Fitting a minibinder to a Trm112 family protein

An exposed hydrophobic surface fringed with acidic residues poses a chemical problem: a binder must cover the greasy side chains without stranding polar groups away from water. This site, on a Trm112 family protein from Nitrososphaerota, was such a surface, formed largely by loops. Every statement about binding here rests on computed structures, and neither structures nor outcomes were measured.

Target sequence: MNKKMIDMLVCPIDKQFPLELHEVKSKQEAILEGVLFCSKCSRFYPIIEEIPIMLPDELRDKKQDMDFLEKNKQKLPQKIIKDAKPWHL

Starting 68-residue binder: GVKERLLKLLDEHPDYFVSAIRDFAEANEGNPEAKKFFEDILRAYKEKGDDEAREELVFAVVSYPFSQ

Folding the sequences together gives this model.
């Protein structure tokens, strides 16, 4: 994901703007891994392999999301790790 | 990887992805360049349906804002 995209992205559920960006792994202007977080509904959207996965709950991959949170739990805020939707650790 | 999983989602839920691109084009009626960008993605998917067109559709749906 290019860092500039944060100025254009809204929550796919409630259209909240801006989203919170939490970088985990970046290379120059590209975010390889990270989280987009909606402060209105508390949903998180992982960035994996440079792709922000901004999908509704029913199309999300729970195993992929949970594995991502576990891998990165030391680098992400507790409000995401412990309290985010659609699921958390 | 993630791309392969998203392509599988497109194949399982094509109506979601097609509807999302249409909604993006409609939300950008006041921006002809953005509207054309989304319409061209949908057209390429419907006319070609090749790996490039499928990837571009999936990427646009998961990565772009739903409205402006």
């Amino acid at each position: 994901m290019n860092k500039k995209m944060i100025d254009m992205l809204v929550c796919p559920i409630d259209k909240q703007f801006p989203l919170e960006l939490h970088e985990v792994k970046s290379k120059q202007e590209a975010i390889l891994e990270g989280v987009l977080f909606c402060s209105k509904c508390s949903r998180f959207y992982p960035i994996i392999e440079e792709i922000p996965i901004m999908l509704p709950d029913e199309l999300r991959d729970k195993k992929q999301d949970m594995d991502f949170l576990e891998k990165n739990k030391q680098k992400l805020p507790q409000k995401i790790i412990k309290d985010a939707k659609p699921w958390h650790l | 990887g993630v791309k392969e999983r998203l392509l599988k989602l497109l194949d399982e839920h094509p109506d979601y992805f097609v509807s999302a691109i249409r909604d993006f084009a409609e939300a950008n009626e006041g921006n002809p360049e953005a509207k054309k960008f989304f319409e061209d993605i949908l057209r390429a998917y419907k006319e070609k349906g090749d790996d490039e067109a499928r990837e571009e559709l999936v990427f646009a749906v998961v990565s772009y804002p739903f409205s402006q």

Each step mutated the best binder so far, called the parent, and only improvements were carried forward.

Step 1 changed glutamine 68 to methionine at the binder's C-terminus, where glutamine grazed the target's Met8. The predicted consequence was preserved binding, and the parent stayed. Methionine found no lasting partner, suggesting that this tip contributed little.

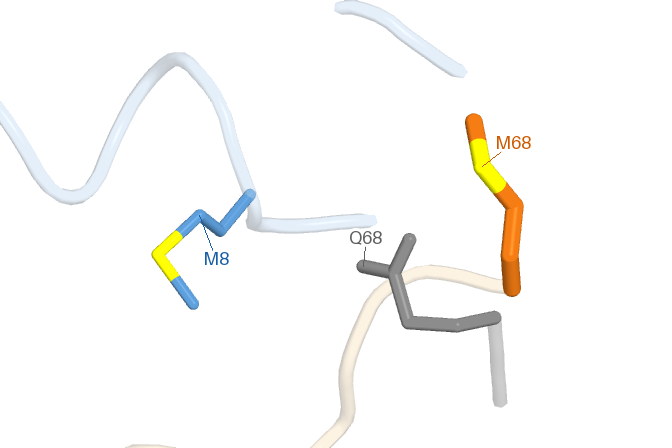
Glutamine 68 to methionine near target Met8, with the old side chain gray, the new one orange and target residues blue. Dashes in these pictures mark polar contacts in a single prediction; some don't hold up in repeat predictions, and the text doesn't count them.

Step 2 changed glycine 1 to histidine at the opposite end, which brushed the target's Glu49. Engineered into the parent, the mutation preserved modelled binding and was not kept. Histidine made the same glancing contact.

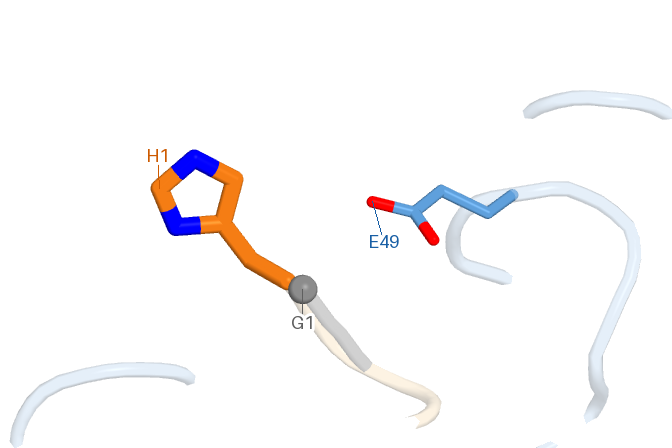
Glycine 1 to histidine near target Glu49.

Step 3 changed tyrosine 16 to valine in helix 2, where the tyrosine lay against the target's Pro56 and Leu59. Predicted binding afterward was far weaker. The binder could no longer be placed reliably, perhaps because valine was too short to replace the ring's broad packing surface.

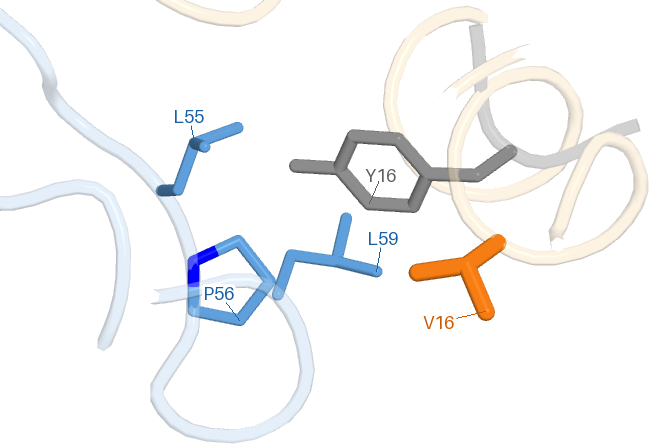
Tyrosine 16 to valine with target Leu55, Pro56 and Leu59.

Step 4 changed leucine 9 to glutamine in helix 1, another position resting on the target's Leu59. The computed consequence was weakened binding. No dependable arrangement emerged, and a polar amide probably suited this hydrophobic neighbor poorly.

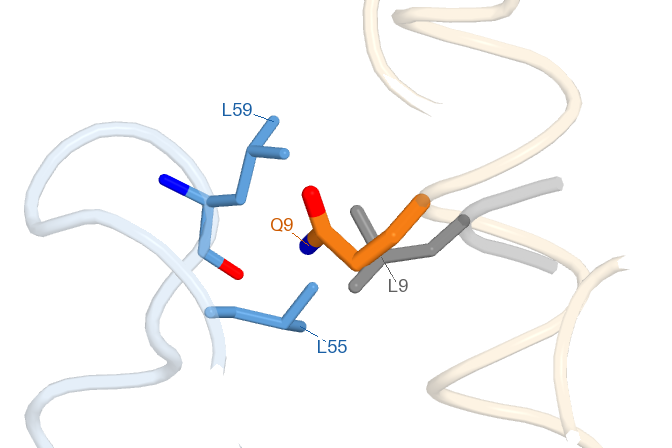
Leucine 9 to glutamine with target Leu55 and Leu59.

Step 5 combined valine 62 to phenylalanine with phenylalanine 66 to leucine. The valine, in helix 4, touched the target's Leu55 and shared a backbone hydrogen bond with its Met54; the phenylalanine, in the following loop, covered the target's Pro12. Engineered into the parent, the pair loosened predicted binding. The binder's placement became uncertain, and neither mutation could be blamed alone.

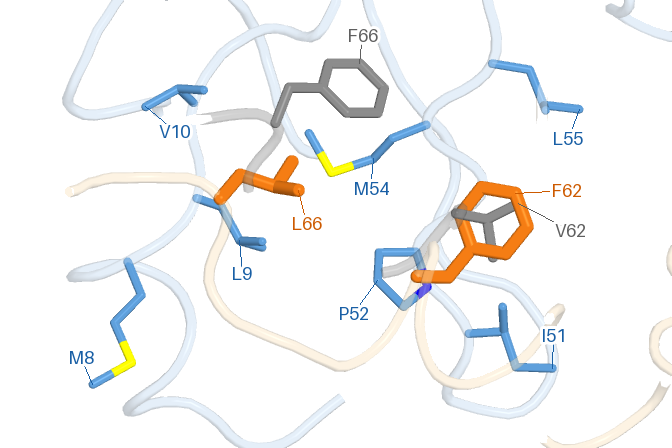
Valine 62 to phenylalanine and phenylalanine 66 to leucine with target Met8, Leu9, Val10, Ile51, Pro52, Met54 and Leu55.

Step 6 combined leucine 9 to valine with aspartate 23 to glutamate. The leucine met the target's Leu59, while the aspartate, in helix 2, had no regular partner. Binding afterward was predicted to be stronger, and this design became the parent. Valine retained the contact and glutamate gained none, so the contacts neither explained the gain nor showed which mutation supplied it.

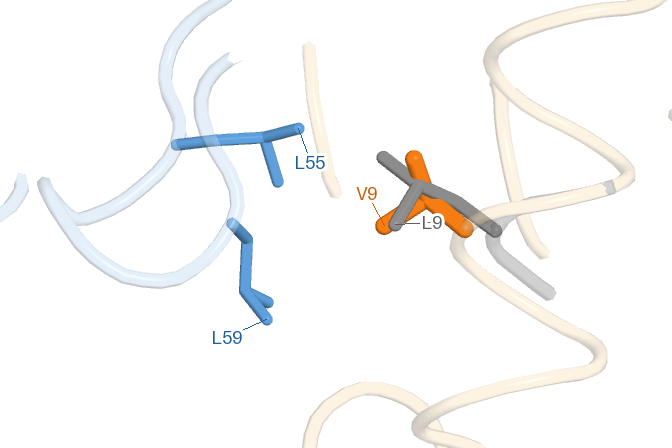
Leucine 9 to valine with target Leu55 and Leu59.

Step 7 changed valine 62 to alanine and proline 65 to alanine. In this parent, the valine touched the target's Leu55, while the loop proline met its Pro12 and Met54 and shared a backbone hydrogen bond with its Val10. The predicted consequence was weakened binding. The binder's Ala62 made a backbone hydrogen bond with target Met54, its Ala65 merely leaned on target Val10, and its Arg5 gained packing against target Gln64. These contacts apparently failed to repay the losses.

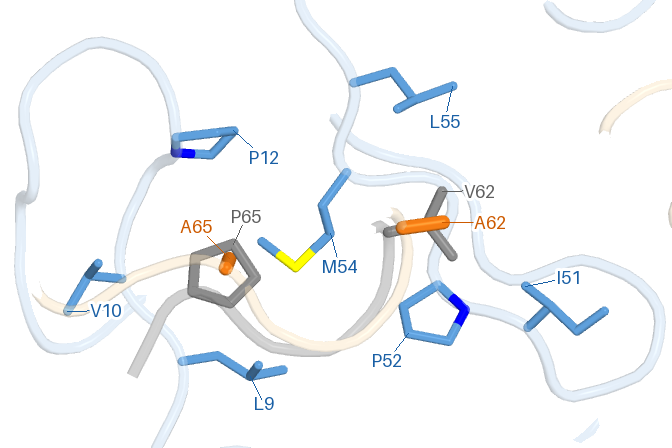
Valine 62 and proline 65 to alanine with target Val10, Pro12, Met54 and Leu55.

Step 8 changed valine 2 to tryptophan in helix 1, where valine nestled against the target's Ile48, Glu49 and Ile51. Introduced into the parent, the mutation loosened modelled binding. Tryptophan kept those partners, added target Ile53 and hydrogen-bonded to Glu49, while the binder's Leu6 shifted from Ile51 to Ile53. The bulky ring may have disturbed how the helix sat.

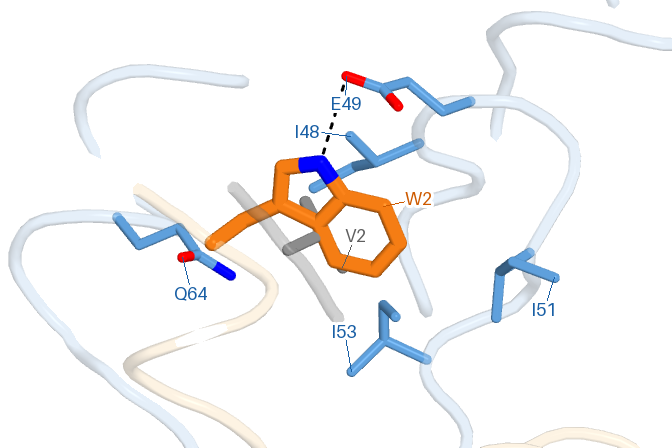
Valine 2 to tryptophan with target Ile48, Glu49, Ile51 and Ile53.

Step 9 changed arginine 5 to glutamine in helix 1, where arginine now hydrogen-bonded to the target's Gln64. Predicted binding afterward was about the same, and arginine stayed. Glutamine kept the bond, although the binder's Leu6 lost contact with target Ile51. Positive charge therefore seemed dispensable here.

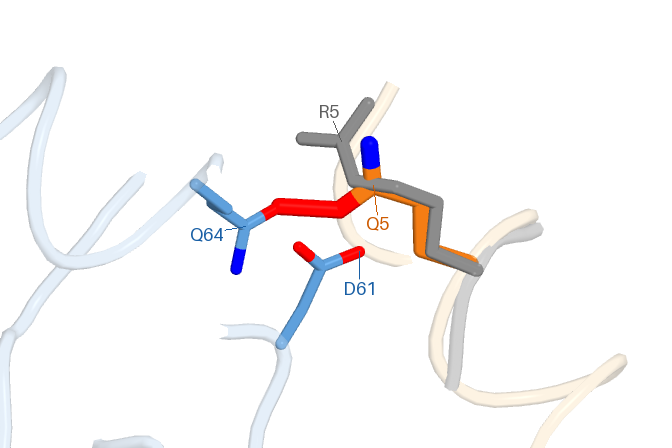
Arginine 5 to glutamine with target Asp61 and Gln64.

Step 10 changed serine 67 to isoleucine in the terminal loop, where serine skimmed the target's Met8 and Val10. The computed consequence was preserved binding, leaving the parent in place. Isoleucine only brushed Met8, probably burying too little surface to matter.

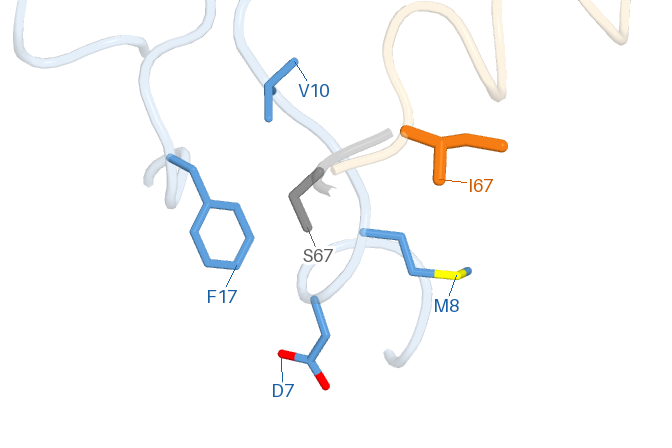
Serine 67 to isoleucine with target Asp7, Met8, Val10 and Phe17.

Step 11 changed alanine 20 to arginine in helix 2, where alanine had no persistent target contact. Engineered into the parent, the mutation tightened predicted binding and was carried forward. Arginine only grazed the target's Pro12, too slight a contact to explain the gain.

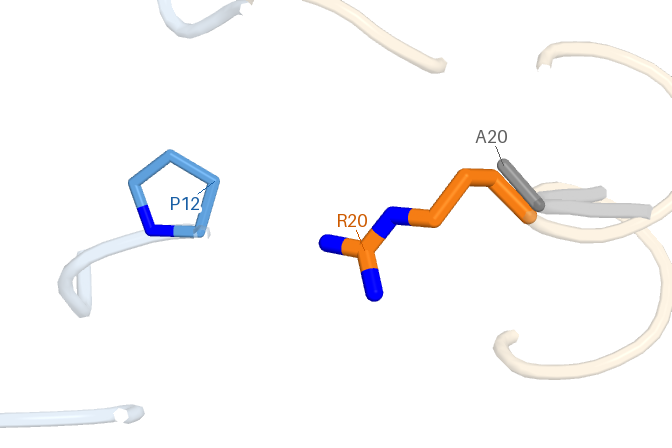
Alanine 20 to arginine near target Pro12.

Step 12 changed arginine 5 to histidine, again replacing the hydrogen-bond partner of the target's Gln64. Modelled binding afterward was weaker. Histidine rested against the target's Asp61 instead. Since glutamine had kept the bond and been tolerated, its loss was a plausible cause.

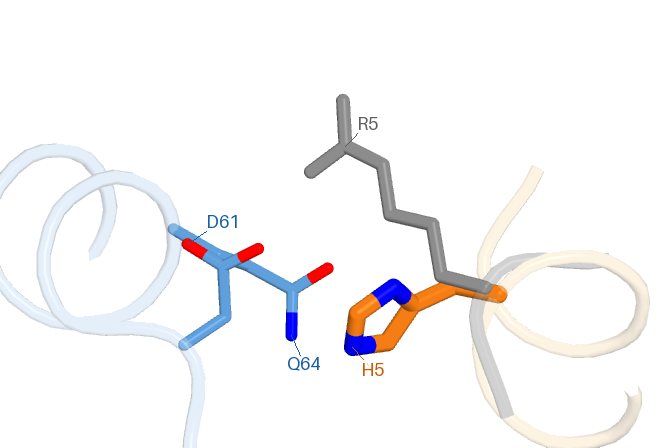
Arginine 5 to histidine with target Asp61 and Gln64.

Step 13 changed arginine 20 to phenylalanine, at the light contact with the target's Pro12. The predicted consequence was greatly weakened binding. No trustworthy complex remained to inspect, but this peripheral position may have accommodated a small or flexible side chain better than a rigid, greasy ring.

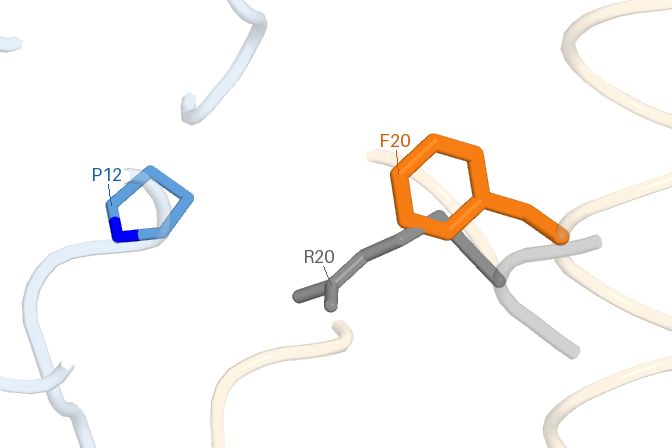
Arginine 20 to phenylalanine near target Pro12.

Step 14 combined valine 2 to leucine with serine 63 to phenylalanine. The valine now touched the target's Ile48, Glu49, Ile51 and Ile53, with a backbone hydrogen bond to Glu49; the serine, in helix 4, met the target's Pro52. Built into the parent, the pair sharply loosened predicted binding. Leucine lost Ile53 and the hydrogen bond, while phenylalanine kept Pro52 and added target Met5. Extra bulk at either position could have been responsible.

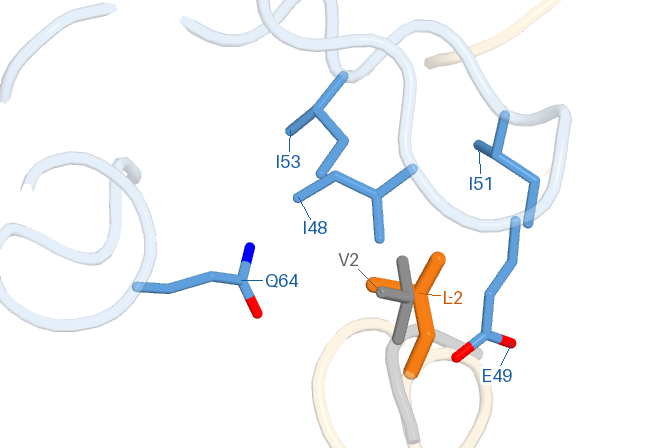
Valine 2 to leucine with target Ile48, Glu49, Ile51 and Ile53.

Step 15 changed phenylalanine 66 to histidine in the terminal loop, where phenylalanine now lay on the target's Val10. Computed binding afterward was about the same, so the parent stood. Histidine kept that contact and added packing and a backbone hydrogen bond with the target's Met8, perhaps just offsetting the loss of a more hydrophobic ring.

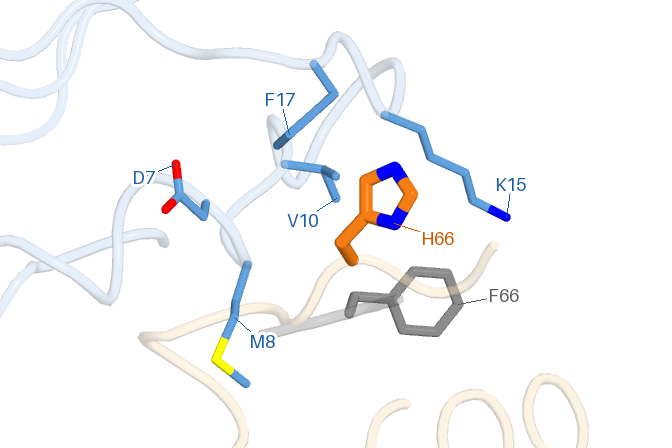
Phenylalanine 66 to histidine with target Asp7, Met8, Val10, Lys15 and Phe17.

Step 16 changed phenylalanine 66 to lysine, replacing the same ring on the target's Val10. The predicted consequence was greatly strengthened binding, and this design became the parent. Lysine made the contacts histidine had made, but also lay against the target's Phe17 and hydrogen-bonded to the backbone of its Asp7. Nearby, the binder's Tyr64 gained packing on target Val10 and Pro12 and a backbone hydrogen bond with Val10. Lysine's hydrocarbon stem can cover greasy residues while its amino tip reaches a carbonyl, a combination that probably settled the whole loop.

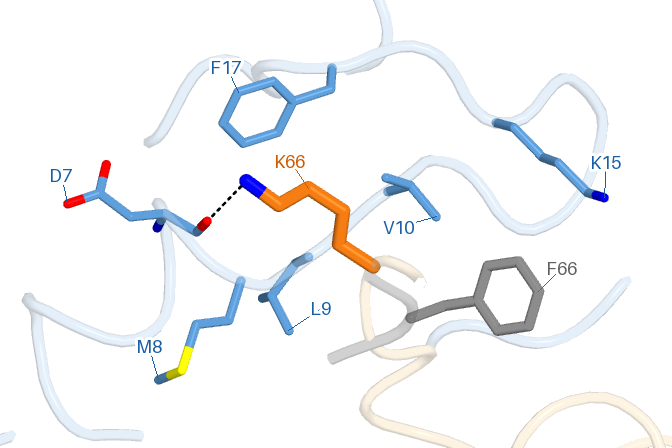
Phenylalanine 66 to lysine with target Asp7, Met8, Val10, Lys15 and Phe17.

Step 17 changed valine 2 to phenylalanine, where valine still met the target's Ile48, Glu49, Ile51 and Ile53 and held the backbone hydrogen bond to Glu49. Engineered into the parent, the mutation greatly loosened modelled binding. Phenylalanine kept the neighbors but lost the bond. As with tryptophan, excess bulk probably spoiled the fit.

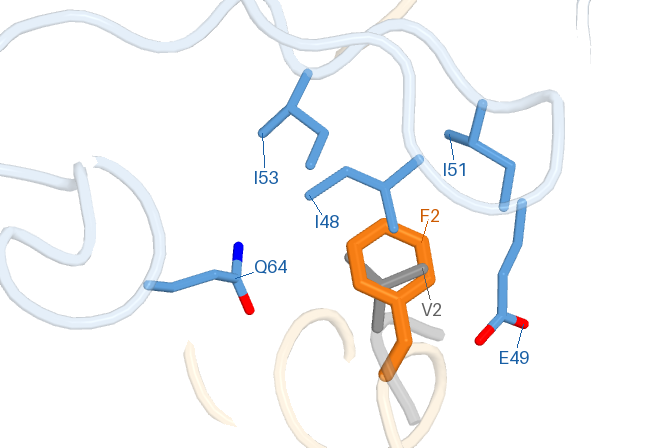
Valine 2 to phenylalanine with target Ile48, Glu49, Ile51 and Ile53.

The best design came from step 16 and carried leucine 9 to valine, alanine 20 to arginine, aspartate 23 to glutamate and phenylalanine 66 to lysine. Its interface was modelled with confidence, and its predicted binding was far stronger than the starting binder's.

Final sequence: GVKERLLKVLDEHPDYFVSRIREFAEANEGNPEAKKFFEDILRAYKEKGDDEAREELVFAVVSYPKSQ

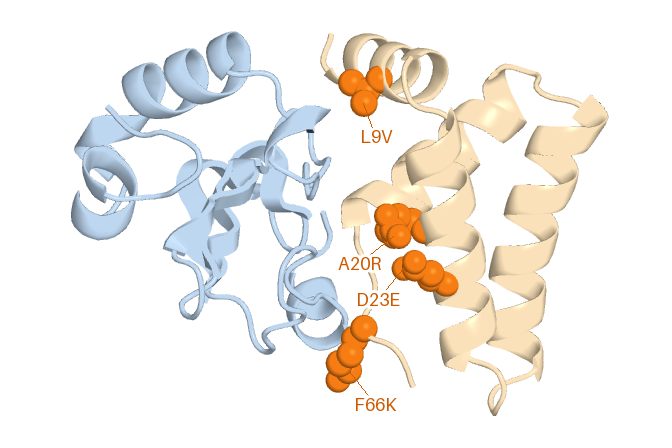
The final complex, with the target pale blue, the binder pale orange and side chains that differ from the start as orange spheres.

Against this target, the predictions favored closely fitted hydrophobic side chains. On the binder, that meant a compact Val2 against the target's isoleucine cluster, a nonpolar residue 9 alongside His13 on target Leu59, a broad Tyr16 across target Pro56 and Leu59, and Val62 on target Leu55. They also favored hydrogen bonds: arginine or glutamine at binder position 5 reaching target Gln64, and the backbones of binder Val62, Tyr64 and Lys66 pairing with target Met54, Val10 and Met8, respectively. Long, flexible, positively charged side chains fared best at binder positions 20 and 66, although contacts suggested a reason only for 66. The predictions argued against large rings at binder positions 2 and 20, histidine at 5, a polar amide at 9, a short side chain at 16, and trimming 62 and 65 together.